The starting design is a 90-residue helical minibinder that lays its second and third helices against a plasmid stabilization protein from Pseudomonadota.

Target: MEKKFTLKRDAVIYSNEVFERLRALKTNIAAVVEDTTDYREQLRAAQDDAAKEQAKRMISVQRLAKSAWQNLDQVYGSLFGKGK

Starting design: SEKKKKLIEALKSQFEKAIKAAKKSKDGLPNLKAINKQAKAFIKQAEEVEGDEEGRHLVLHVAVVILELLTGKIDPEEARKQFDAIIAAQ

The two are predicted to dock like this:
Amino acid sequence: MEKKFTLKRDAVIYSNEVFERLRALKTNIAAVVEDTTDYREQLRAAQDDAAKEQAKRMISVQRLAKSAWQNLDQVYGSLFGKGK
Amino acid sequence: SEKKKKLIEALKSQFEKAIKAAKKSKDGLPNLKAINKQAKAFIKQAEEVEGDEEGRHLVLHVAVVILELLTGKIDPEEARKQFDAIIAAQ
Repeated sequence: MEKKFTLKRDAVIYSNEVFERLRALKTNIAAVVEDTTDYREQLRAAQDDAAKEQAKRMISVQRLAKSAWQNLDQVYGSLFGKGK
Repeated sequence: SEKKKKLIEALKSQFEKAIKAAKKSKDGLPNLKAINKQAKAFIKQAEEVEGDEEGRHLVLHVAVVILELLTGKIDPEEARKQFDAIIAAQ
């Protein structure tokens, strides 16, 4: 009787697990968007030039995070998407 | 097949780039630039494996490992272990 050594059968079984891992990654990135929003508000209150420059940097970080979220969503749709 | 060999070579190259990018990140934040670069490559590879269910699963499983590495969810040693197992199963 064959032992379950072969890994190809396992690829089908873990498709749902891989989906949930990708969803968790999207959530992690969404948290970066929230955290940068909160940090920008704190920096706005600080009233100095260094805080203003850091707030501008956080705009760039947030833009990259939103892009990453969208790209991860597209990775899932492109690889699991069956259209309908 | 030759197409599958090219895909595996591309994924190996992407994995090594991800390892280097992950080792540069020390502040706990995801390496957003590396994540975006890798995601765009995976989207393109998804087109290349259209209609190939095994290829789709290969790309997806590797993508999850690389992205977990780049977000800091797994460390480089664990990522390499998982990546090597994925490739060995092919």

Binder helix 2 runs along the target from L64 to L79, while helix 3 meets target Y14, V18, L25 and F80. Binder N36 hydrogen-bonds to the target, and binder E68 forms a salt bridge with target R21. All structures and outcomes here are computed, and none is measured. Each mutant is built on the best design so far, the parent sequence, and compared with it.

## Mutant 1: E53D

Problem: Is the E53D mutant predicted to bind more or less avidly than the parent sequence?

Solution: About equally avidly, so the parent sequence stays. This helix 3 position has no steady target contact with either acid, which probably makes the shortening harmless.

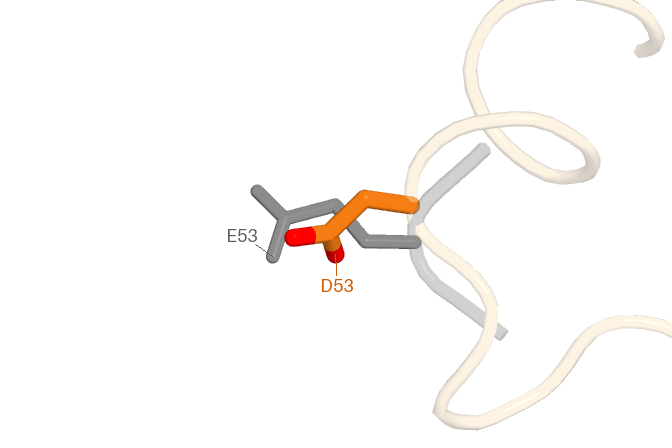
E53D, with no target residue near enough to draw; close-ups show old side chains gray, new ones orange and target residues blue. Throughout, dashed lines are the polar contacts of just the one model drawn; the text goes by what most predictions agree on, which may be fewer bonds.

## Mutant 2: L32A

Problem: What is the call on L32A: keep, cut or indifferent?

Solution: Cut; predicted binding worsens. L32, in helix 2, rests against target L64 and A65, and with alanine the binder cannot be placed confidently. A methyl group probably covers too little of this nonpolar patch.

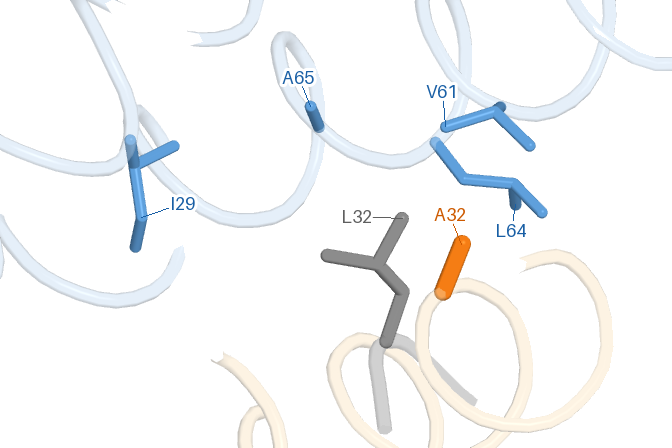
L32A beside target I29, V61, L64 and A65.

## Mutant 3: L29E and L32F

Problem: Do L29E and L32F leave predicted affinity unchanged?

Solution: No, it increases, and both are carried forward. Loop position 29 makes no steady target contact before or after. F32 keeps target L64 and A65 and adds I29, V32, V61 and A68. The broad ring is the likelier cause, though this pair cannot separate the substitutions.

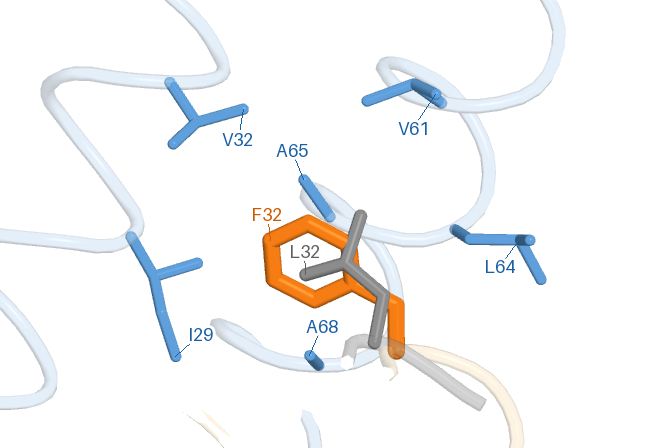
L32F with target I29, V32, V61, L64, A65 and A68.

## Mutant 4: H57K

Problem: Evaluate the effect of H57K on affinity.

Solution: Predicted affinity decreases, so histidine stays. From helix 3, H57 hydrogen-bonds to target S15 and leans on F80. Lysine holds neither contact, suggesting that a compact polar ring suits this spot better than a flexible chain.

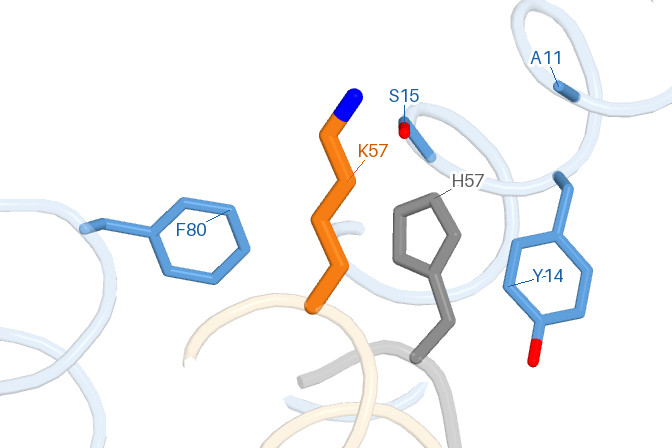
H57K near target A11, Y14, S15 and F80.

## Mutant 5: R56K

Problem: Does the R56K mutant gain or lose affinity?

Solution: It gains predicted affinity and becomes the parent sequence. Both residues, in helix 3, hydrogen-bond to the backbone of target L79 and lie against L79 and F80. These contacts do not explain the gain.

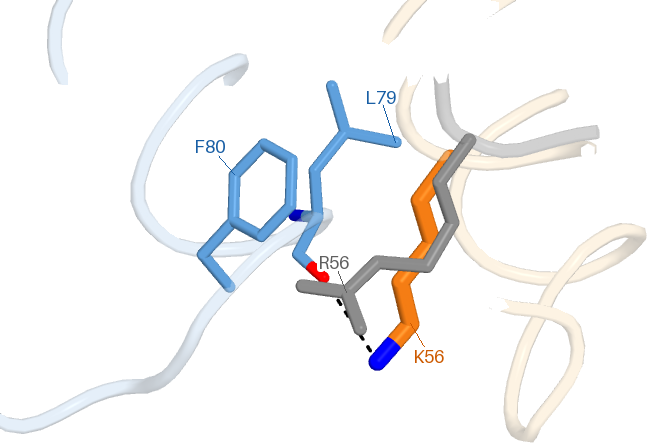
R56K beside target L79 and F80.

## Mutant 6: F32M and T71Y

Problem: With F32M and T71Y, is binding expected to be more or less avid?

Solution: About equally avid, and neither is adopted. Methionine gives up target V61 and A68, while tyrosine, in helix 3, keeps target L25 and adds N28 and I29. A loss may offset a gain, or both may be neutral.

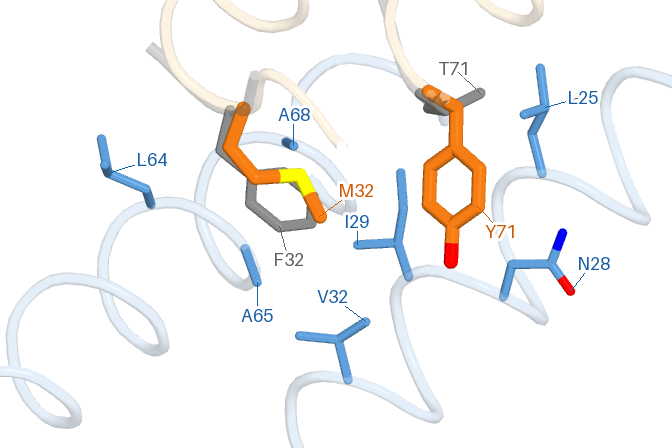
F32M and T71Y with target L25, N28, I29, V32, L64, A65 and A68.

## Mutant 7: N36F and K56L

Problem: Should N36F with K56L be kept, cut or treated as indifferent?

Solution: Cut; predicted binding worsens greatly, and the binder's placement becomes uncertain. N36, in helix 2, hydrogen-bonds to target S67, N71 and the backbone of L64 and A68; K56 bonds to the L79 backbone. Neither nonpolar replacement can make such bonds, and either could be responsible.

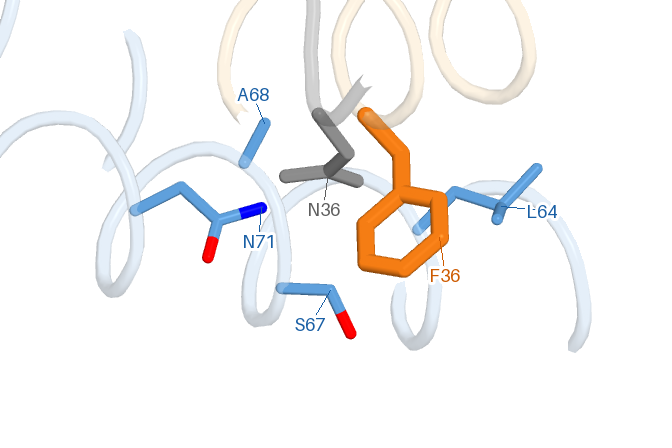
N36F near target L64, S67, A68 and N71.

## Mutant 8: L67F

Problem: Does L67F leave affinity as it is?

Solution: No, predicted affinity rises, and F67 joins the parent sequence. Leucine at this helix 3 position touches target L72, whereas phenylalanine also reaches L25. The ring probably fills nonpolar space between the target's helices.

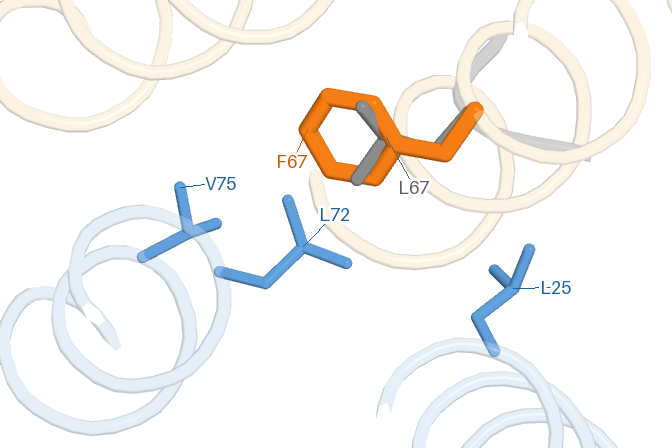
L67F with target L25, L72 and V75.

## Mutant 9: F32P and I43R

Problem: How do F32P and I43R affect affinity?

Solution: Predicted affinity falls sharply, and both are dropped. Proline retains only target L64 and may distort helix 2, where binder K33 loses L64 and I35 picks up A68. Farther along, R43 keeps isoleucine's contacts with target Q74 and V75 and adds a hydrogen bond to Q74. Proline is the likelier culprit, though it is not tested alone.

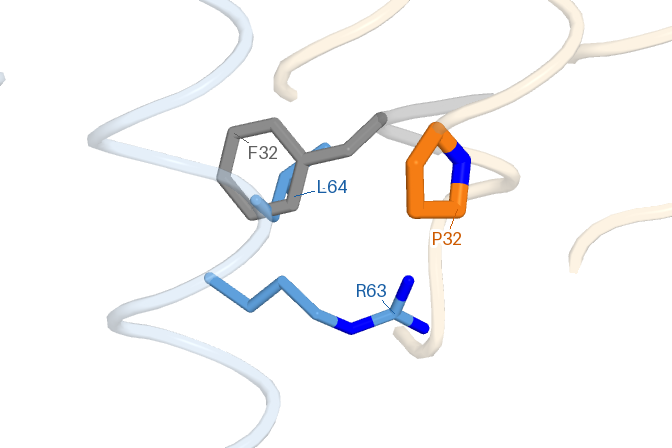
F32P near target R63 and L64, with the old binder laid onto the new pose.

## Mutant 10: A46M

Problem: Is affinity gained or lost with A46M?

Solution: Much of the predicted affinity is lost, so alanine stays. Both helix 2 residues touch target S78 and L79, but with methionine, binder K56 and H57 lose target F80 and binder V59 loses L79. The longer chain seems to wedge this end of the interface apart.

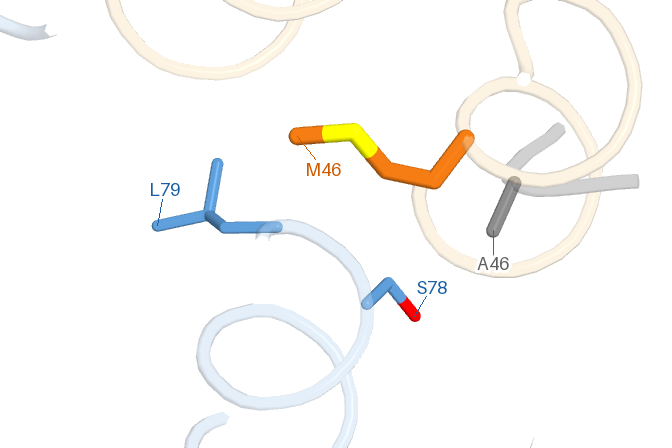
A46M beside target S78 and L79.

## Mutant 11: F32L and L60Y

Problem: Is the mutant carrying F32L and L60Y predicted to bind more or less avidly?

Solution: Far less avidly, and it is discarded. Position 32 retreats to target L64 and A65. Tyrosine, in helix 3, keeps target V18, F19, L79 and F80 and adds L22 and Y76, but binder V64 loses L22 and binder F67 loses L25. Lost coverage at 32, crowding at 60, or both could account for this.

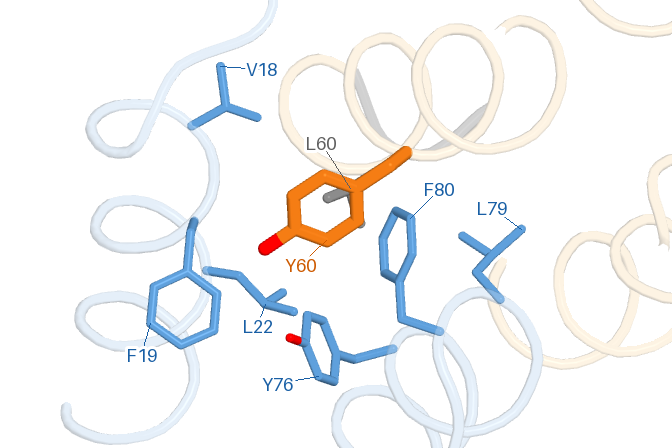
L60Y among target V18, F19, L22, Y76, L79 and F80.

## Mutant 12: E54Q

Problem: Keep, cut or indifferent: where does E54Q fall?

Solution: Indifferent; predicted binding is about flat, and E54 stays. Neither side chain at this helix 3 position steadily touches the target, so the charge appears to matter little.

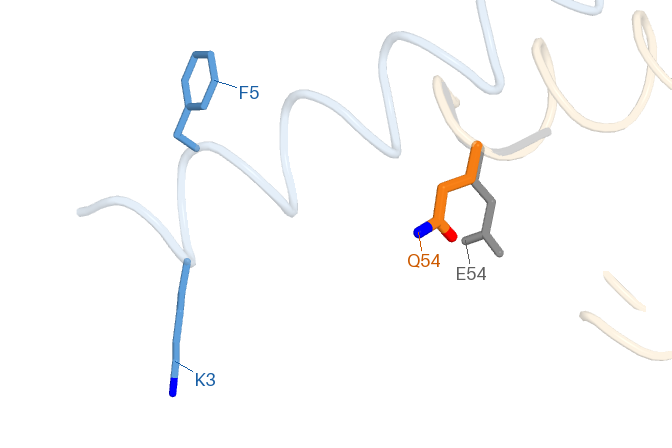
E54Q with target K3 and F5.

## Mutant 13: N36A

Problem: Does N36A leave affinity intact?

Solution: No, predicted affinity drops, so asparagine stays. Alanine only grazes target N71, forfeiting the hydrogen bonds to it and to the L64 and A68 backbone. Binder I35 gains target A68, but F32 loses V61. The amide probably holds helix 2 in position.

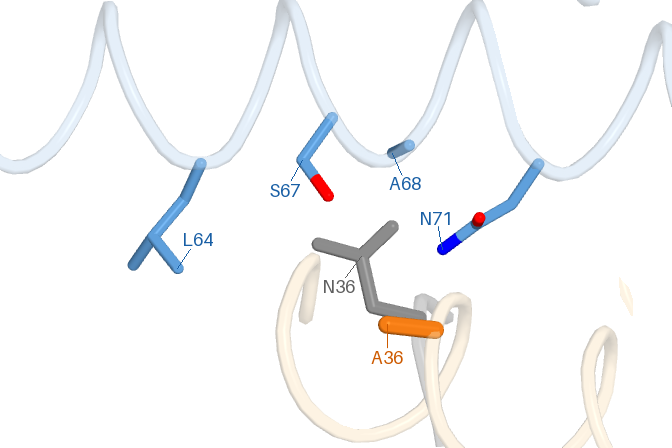
N36A near target L64, S67, A68 and N71.

## Mutant 14: F42A and E53R

Problem: Evaluate F42A combined with E53R.

Solution: There is no discernible effect on predicted affinity, and the parent sequence stands. Alanine in helix 2 still touches target V75, as the ring does. Position 53 goes from brushing target F80 to brushing A11. Unless their effects cancel, neither the ring nor the acid contributes much.

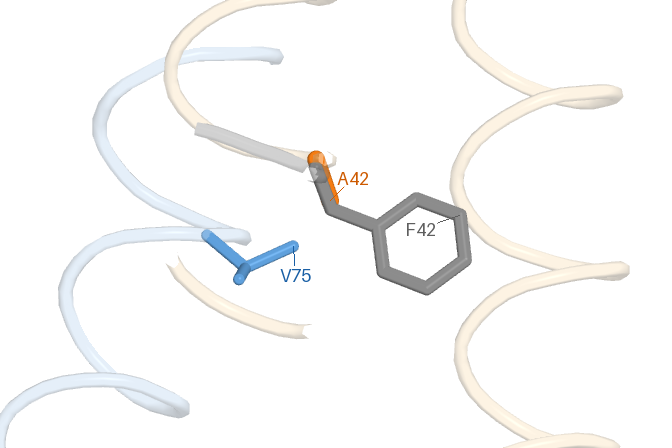
F42A beside target V75.

## Mutant 15: F32A

Problem: Does F32A bring a gain or a loss in affinity?

Solution: A large predicted loss, so F32 stays. Alanine keeps only target L64. Binder K33 also loses that residue, and N36 loses its bond to the L64 backbone and its contact with S67. Binder I35 and I43 newly touch target A68 and S78 without making up the difference. The ring appears both to cover its patch and to steady its neighbours.

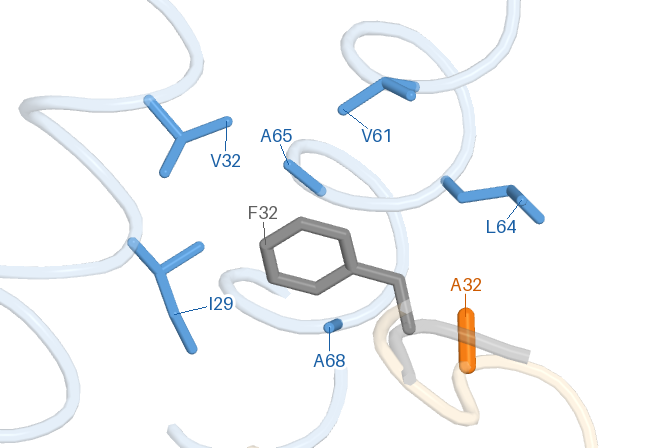
F32A with target I29, V32, V61, L64, A65 and A68.

## Mutant 16: A39I and K73R

Problem: Do A39I and K73R make predicted binding more or less avid?

Solution: Much less avid, and neither is kept. In helix 2, isoleucine extends alanine's contact with target N71 to A68, L72 and V75. However, binder N36 loses its bond to N71, F32 loses A68 and K33 loses L64. Loop position 73 merely skims the target, at A24 before and at L25 and N28 after. Crowding at 39 is plausible, but that substitution is not isolated.

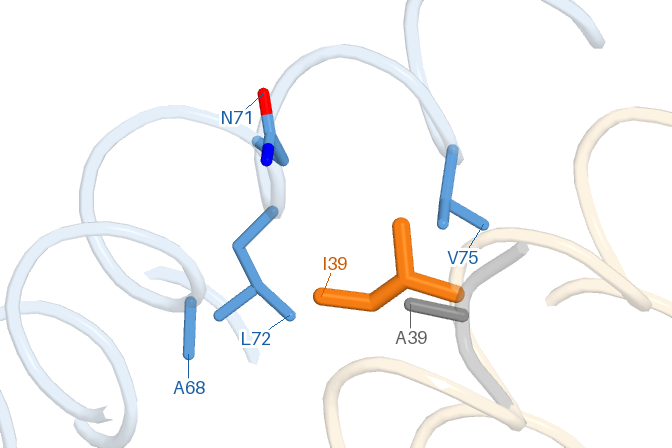
A39I among target A68, N71, L72 and V75.

## The resulting design

Mutant 8 is the best overall, carrying L29E, L32F, R56K and L67F. It is predicted to bind far better than the starting design, with a confidently modelled interface.

Final design: SEKKKKLIEALKSQFEKAIKAAKKSKDGEPNFKAINKQAKAFIKQAEEVEGDEEGKHLVLHVAVVIFELLTGKIDPEEARKQFDAIIAAQ

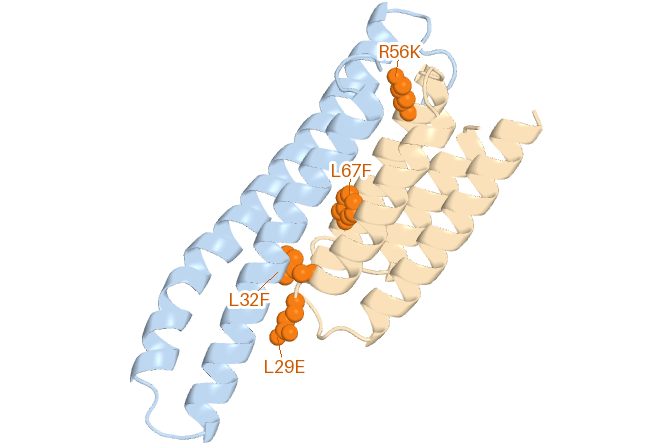
The final complex, with the target pale blue, the binder pale orange and side chains that differ from the start as orange spheres.

## What this target wants

The predictions favor large nonpolar side chains where there is room: binder F32 across the patch around target I29, V61 and L64, and binder F67 between target L25 and L72. They also favor particular polar residues: asparagine at 36 for hydrogen bonds to target N71 and the nearby backbone, lysine at 56 by the target L79 backbone, and histidine at 57 against target F80. Binder L60 and V64 supply further nonpolar contact, and binder E68 and Q82 engage target R21, though none is tested alone.

The predictions disfavor alanine at 32 or 36, lysine at 57 and methionine at 46, where a small residue seems needed. Proline at 32 and extra bulk at 36, 39 or 60 also look risky, on the evidence of paired substitutions only. Positions 53 and 54, and probably 42, appear tolerant. An added contact is a poor trade in these models when neighbouring residues lose theirs.